# Tuning a nanobody against a phage tail assembly protein

The starting design is a nanobody (VHH) modelled against a phage tail assembly protein from Alloalcanivorax xenomutans, possibly just one domain of it. All the structures and binding effects here are computed predictions, and none has been measured.

Target: MAQDATTITVKLDYPVSLYDEFERREYNVTELELPKRLKAKHLRALDSAQGEISQTLALLVSITGYPKSVIDELDAEDLEKLGDALEVPLANGQETGPT

Starting nanobody: QVQLQESGGGLVQPGGSLRLSCAASGSTSRLYRMGWYRQVPGKERELVATITTRGRIKFADSARGRFTISRGNAKNTVYLQMNNLKPEDTAVYYCWSRSLGPFGEQTWGQGTQVTVSS

Numbering is sequential along each chain, with no antibody scheme applied.

The nanobody sits mainly on helical parts of the target. Binder R33 in CDR1, R54, R56 and K58 in CDR2, and R98 in CDR3 form salt bridges to an acidic strip made of target D75, E80 and D84. Binder Y32 and T52 hydrogen-bond to target E77, while binder R30 pairs with target E52. CDR3 lays L100, P102 and F103 against a more hydrophobic surface that includes target I53, T56 and L59.

Each trial makes one mutation in the baseline, meaning the best design so far.

## Trial 1: R56→H

For the R56→H variant, binding probably deteriorates sharply. In the baseline, this CDR2 arginine packs against target K81 and forms a salt bridge with target D84. Histidine is shorter and mostly uncharged, so it plausibly cannot do either job as well. The variant has no reliable pose to check that against, and R56 stays.

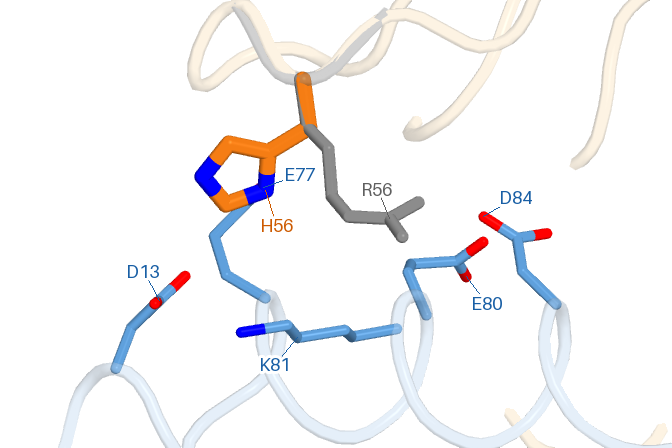
R56→H overlaid on the baseline pose near target K81 and D84, with the old side chain gray, the new one orange and target residues blue. Each close-up shows one of several predicted models, with close polar atoms joined by dashes; a bond that most other predictions lack is treated as absent in the text.

## Trial 2: L100→S

The predicted effect of L100→S is a large drop in target engagement. The CDR3 leucine rests on target I53, A76 and E80, spanning two helical stretches. The serine variant cannot be placed with confidence, but a small polar side chain would presumably leave that surface poorly covered. The baseline keeps its leucine.

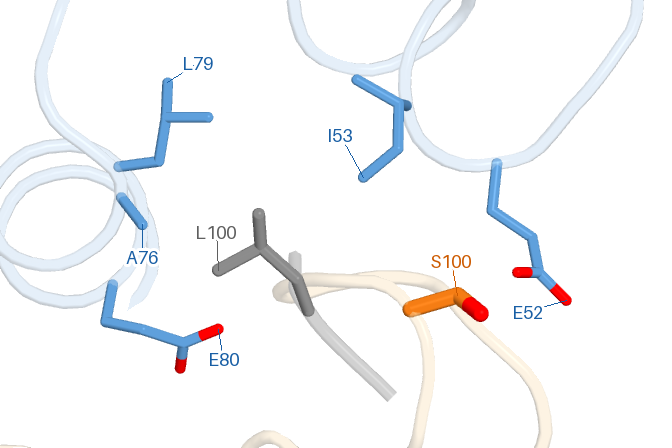
L100→S overlaid on the baseline pose, with target I53, A76 and E80.

## Trial 3: E105→L

E105→L is predicted to be strongly affinity-reducing. In CDR3, E105 makes a backbone hydrogen bond to target E52, although their negative charges sit close together. Leucine removes that repulsion and could in principle keep a backbone bond, yet no convincing binding mode emerges. The contacts do not explain the loss, and E105 remains.

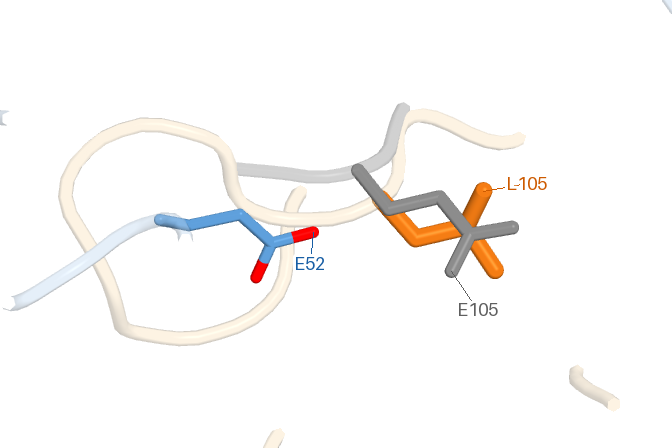
E105→L overlaid on the baseline pose beside target E52.

## Trial 4: Y32→Q

With Y32→Q installed, the nanobody is expected to be a far inferior binder. This CDR1 tyrosine lies against target A76, E77 and E80 and hydrogen-bonds to E77. Glutamine can also hydrogen-bond, but it is flexible and has no flat ring, so it probably cannot supply the same packing and geometry. Its placement is uncertain, and the mutation is dropped.

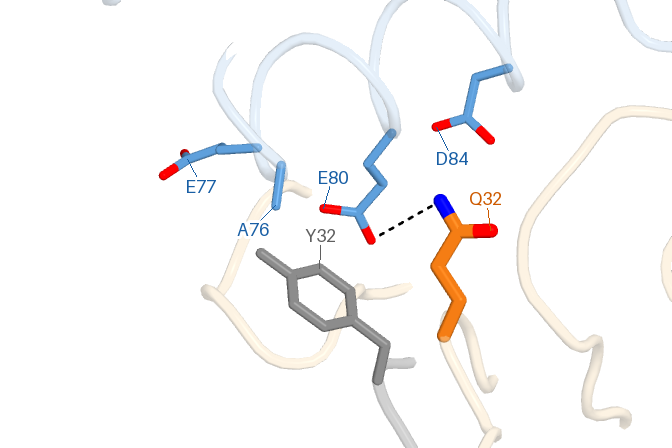
Y32→Q with target A76, E77 and E80.

## Trial 5: F103→W

F103→W is likely a major setback. The CDR3 phenylalanine nestles among target L46, Q55, T56, L59 and L90. Tryptophan is still aromatic, but its larger ring system and polar NH may not fit that largely nonpolar site. Without a trustworthy pose for the variant, this is only an inference. F103 is retained.

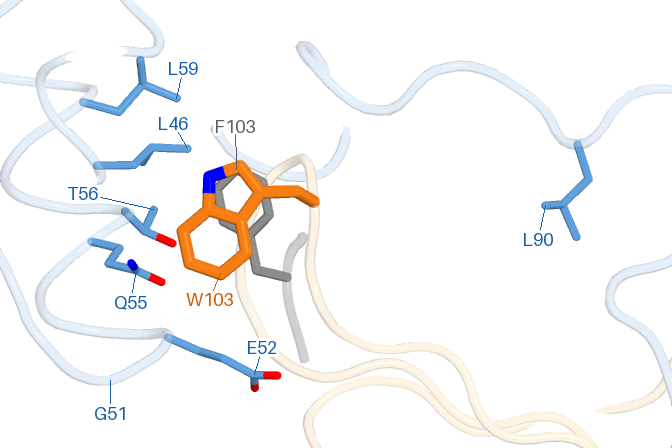
F103→W among target L46, Q55, T56, L59 and L90.

## Trial 6: E105→Y

Binding probably deteriorates badly for the E105→Y variant. Tyrosine, like leucine, removes the negative charge near target E52, and again the complex is too uncertain to show whether the backbone hydrogen bond survives. The glutamate may help shape CDR3, though the contacts offer no evidence for that. It stays in the baseline.

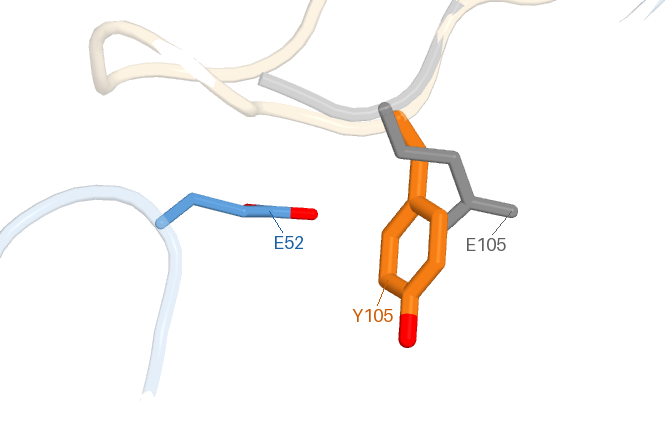
E105→Y overlaid on the baseline pose next to target E52.

## Trial 7: P102→I

Under P102→I, computed target engagement falls far below the baseline. The CDR3 proline packs against target T56 and G83. Isoleucine adds hydrophobic bulk, but it branches right next to the backbone, a shape that may suit this spot poorly. No dependable pose shows what it touches, and the mutation is discarded.

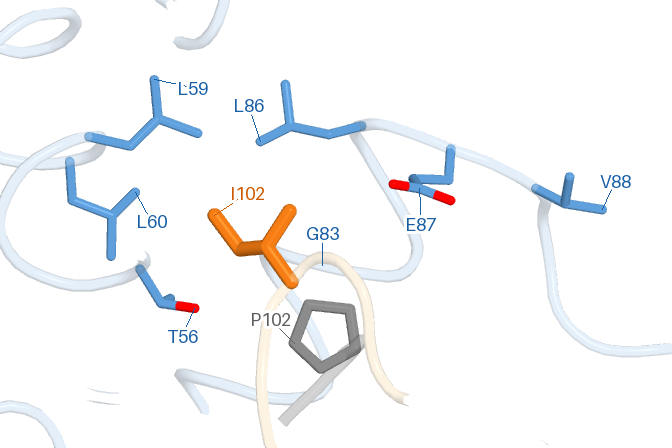
P102→I with target T56, L59, L60, G83 and L86.

## Trial 8: P102→F

P102→F comes out as affinity-enhancing in the prediction. Where proline reaches only target T56 and G83, phenylalanine keeps both and extends to L59, L60, L82, L86 and V88. It also makes a backbone hydrogen bond to target T56, plausibly because the residue now has the amide NH that proline lacks.

The ring appears to fill a leucine-lined pocket between the helices that proline leaves largely unused. F102 enters the baseline.

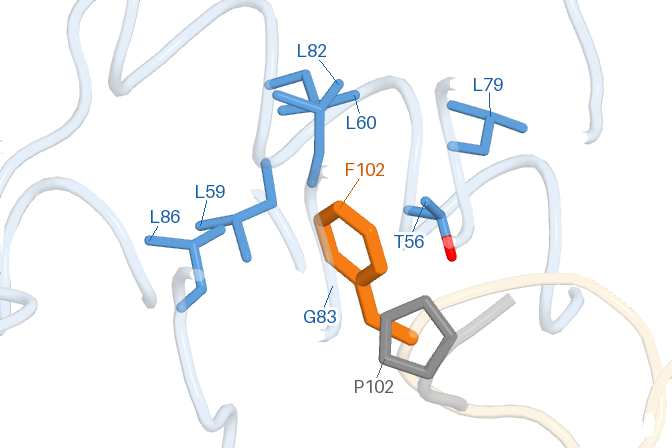
P102→F among target T56, L59, L60, L82, G83 and L86.

## Trial 9: F102→L

With F102→L in place, the nanobody should prove a much weaker binder, according to the prediction. The change removes the ring that contacts target L59, L60, L82 and L86, and the variant finds no well-defined pose. Leucine is hydrophobic too, so the pocket seems to need the reach or flat shape of phenylalanine as well. F102 stays.

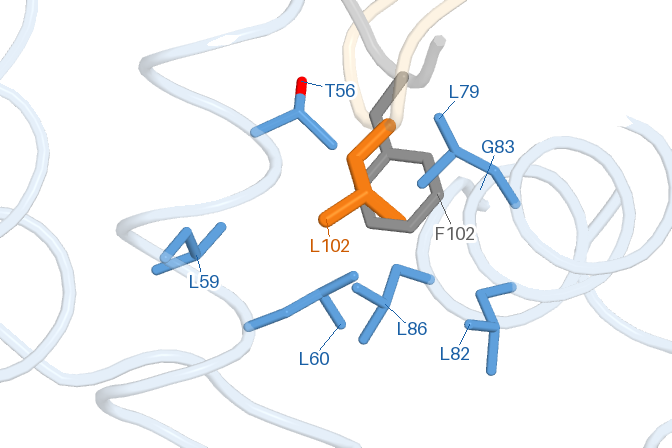
F102→L with target T56, L59, L60, L82 and L86.

## Trial 10: R56→Y

R56→Y is likely a large step backward. Tyrosine might pack along target K81, but it has no positive charge to replace the salt bridge with target D84. The variant's position on the target is unresolved. Taken with the histidine result, this suggests that a long cationic side chain matters here, and R56 is kept.

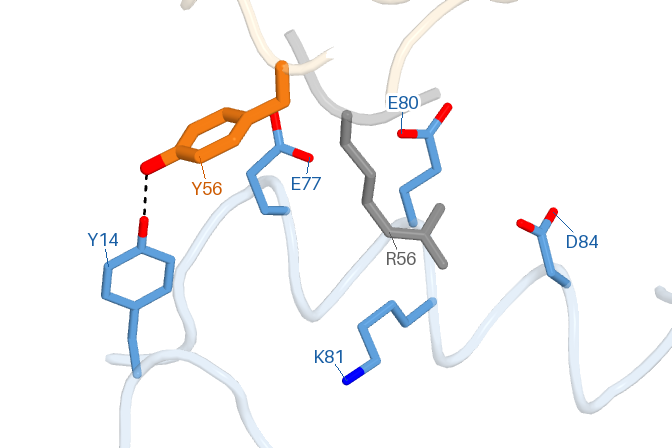
R56→Y near target E77, E80, K81 and D84.

## Trial 11: R98→K

For the R98→K variant, binding probably improves. Both residues form a salt bridge from CDR3 to target E80, so the contacts do not account for the gain. The slimmer lysine may simply fit more easily at a carboxylate that binder R33 also uses. K98 joins F102 in the baseline.

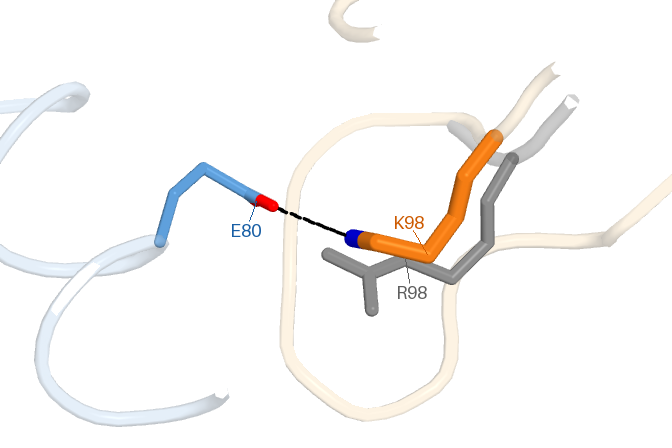
R98→K beside target E80.

## Trial 12: S99→G

S99→G raises predicted target engagement above the baseline. This CDR3 serine hydrogen-bonds to target E52 in the starting design, but in the current baseline it only grazes E52 and E80. Glycine just brushes E80, and binder R33 loses its packing against that residue.

No new contact explains the improvement. Glycine allows backbone angles that other residues resist, which might help the loop settle. G99 is carried forward with K98 and F102.

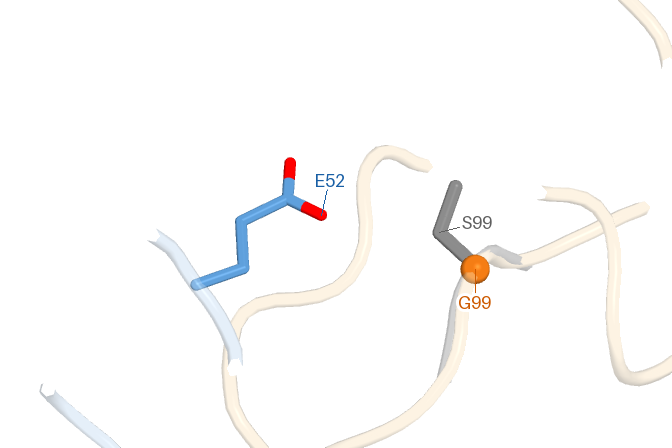
S99→G near target E52.

## Trial 13: T52→D

The prediction classes T52→D as strongly affinity-reducing. The CDR2 threonine hydrogen-bonds to target E77 and packs against it, whereas aspartate makes no lasting contact and the nanobody shifts. Binder Y32 loses its hold on E77, and binder R33 loses its salt bridge to target D84.

Binder R56 picks up salt bridges to target D75 and E77, and R33 regains packing on E80, but these do not compensate. Repulsion between the new carboxylate and the acidic strip is the likely cause. T52 stays.

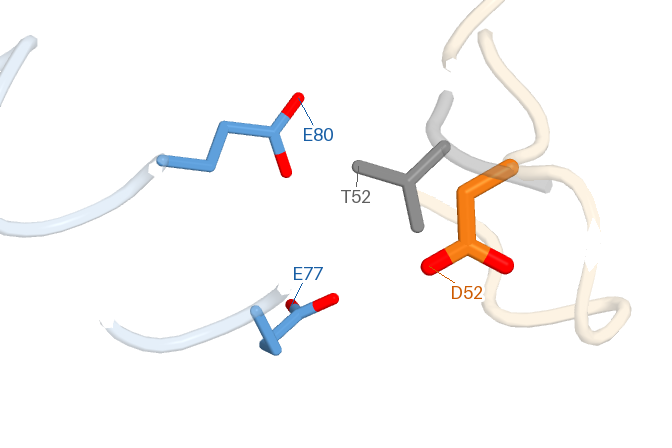
T52→D with target E77 and E80.

## Trial 14: F102→V

Carrying F102→V, the nanobody is expected to bind far less well. Valine keeps the backbone hydrogen bond to target T56 and the packing on T56, G83 and L86, and it also touches L90. However, it loses target L59, L60 and L82.

Elsewhere, binder R33 packs on target E80 and binder R56 pairs with target E77. Neither those additions nor the backbone bond seem to make up for an underfilled pocket, so F102 remains.

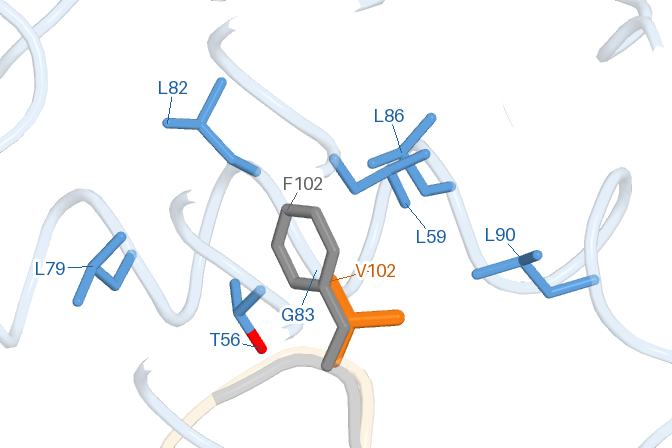
F102→V among target T56, L59, L82, G83, L86 and L90.

## Trial 15: Y32→F

Y32→F is likely a serious setback. Phenylalanine preserves the packing on target A76, E77 and E80 but lacks the hydroxyl, and the hydrogen bond to E77 disappears. Binder R54 gains a backbone bond to E77, while binder R33 and L100 add packing on target E80 and L79 respectively, without rescuing the result.

Alongside the glutamine trial, this suggests that the position needs both the ring and its hydroxyl. Y32 is retained.

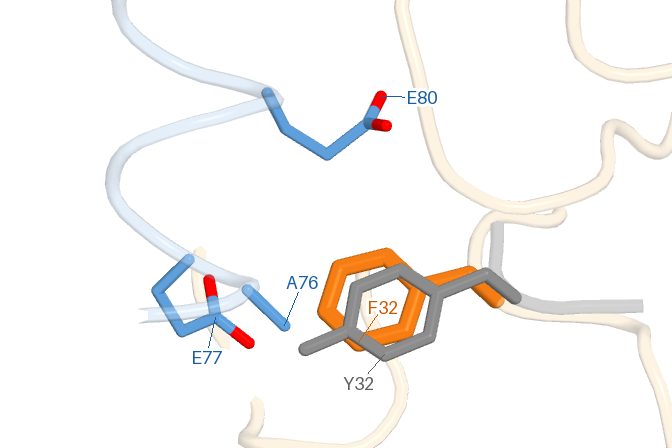
Y32→F against target A76, E77 and E80.

## Trial 16: R30→H

For the R30→H variant, binding probably persists about unchanged. The CDR1 salt bridge to target E52 goes, and histidine forms no stable contact in its place, while binder R56 gains a salt bridge to target E77. Either the R30 pairing contributes little or the new one offsets its loss. With no clear gain, the baseline keeps R30.

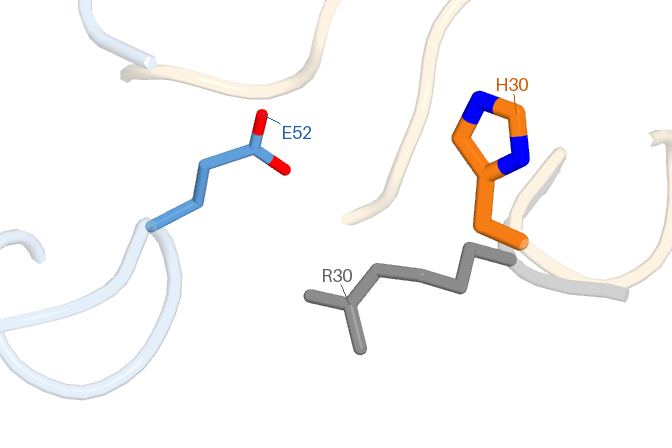
R30→H beside target E52.

## Trial 17: F102→I

Modelled target engagement is greatly reduced by F102→I. Isoleucine holds the backbone bond to target T56 and still packs on T56, G83 and L86, but like valine it misses L59, L60 and L82. Binder F103 adds a backbone bond to T56, and binder R33 packs on target E80. The repeated pattern points to pocket filling as the advantage of F102, which stays.

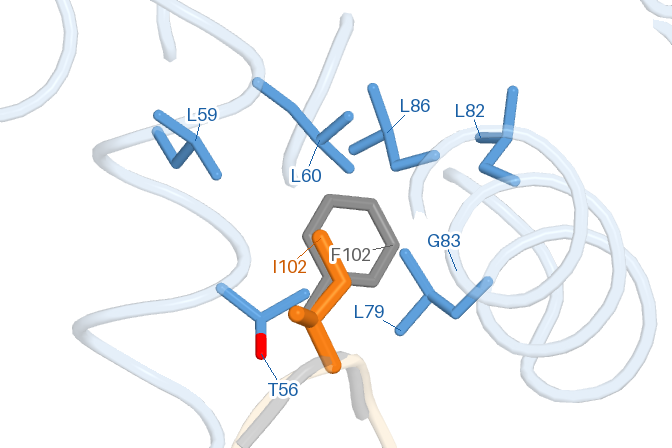
F102→I among target T56, L59, L60, L82, G83 and L86.

## Trial 18: G101→S

G101→S is computed to be heavily affinity-reducing. The CDR3 glycine makes a backbone hydrogen bond to target E80, which serine gives up as it packs against target E52. Its neighbours change too: binder L100 leaves target I53, and binder F103 and E105 lose their packing and backbone bond, respectively, with E52. Binder F102 gains contact with target L79.

Even a small side chain here seems to distort the loop, so G101 is kept.

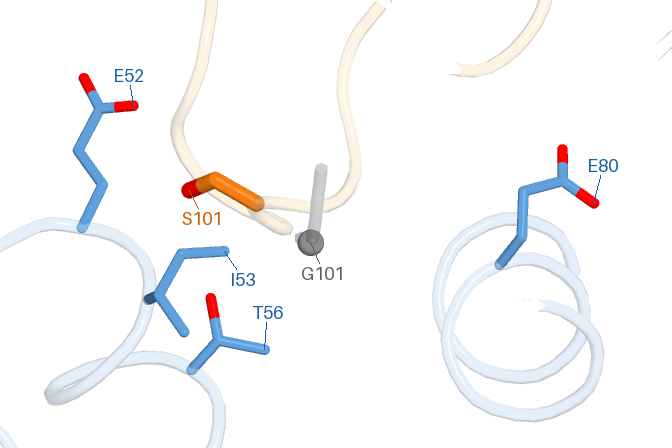
G101→S with target E52, I53, T56 and E80.

## The final design and what the target wants

The best design overall is R98→K/S99→G/P102→F. It is predicted to bind far better than the starting nanobody, and its modelled interface is a confident one.

Final nanobody: QVQLQESGGGLVQPGGSLRLSCAASGSTSRLYRMGWYRQVPGKERELVATITTRGRIKFADSARGRFTISRGNAKNTVYLQMNNLKPEDTAVYYCWSKGLGFFGEQTWGQGTQVTVSS

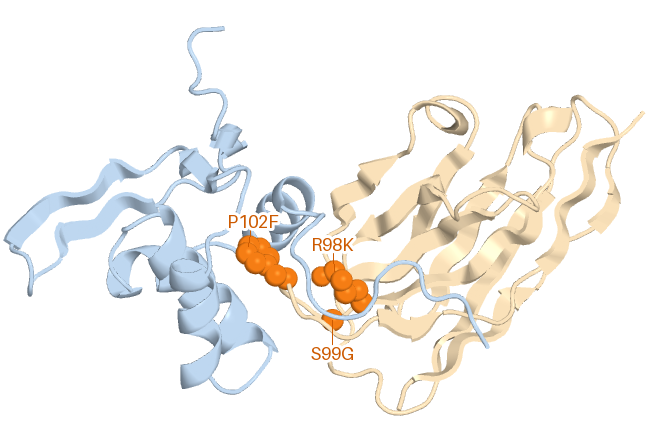
The whole final complex, with the target pale blue, the binder pale orange and the side chains that differ from the start as orange spheres.

The predictions favor a closely fitted hydrophobic CDR3. Binder position 102 wants phenylalanine, which reaches target L59, L60 and L82, while proline and the aliphatic replacements all do worse. On either side, binder L100 covers target I53 and A76, and binder F103 meets target L46 and L59. Glycine is preferred over serine at binder positions 99 and 101, perhaps for the backbone freedom it gives.

Along the acidic strip, the predictions favor positive charges and well-placed hydrogen bonds. That means binder R56 for target D84, lysine at binder position 98 for target E80, and binder Y32 and T52 for target E77. Binder R33, R54 and K58 also form salt bridges there, though no trial tests them. Binder R30 appears more forgiving, since it tolerates histidine.

The changes to avoid in the binder are a negative charge at 52, loss of the positive charge at 56, loss of the ring or hydroxyl at 32, a small polar residue at 100 and extra bulk at 103. The predictions also favor keeping binder E105 over leucine or tyrosine, despite the like charge of target E52 nearby.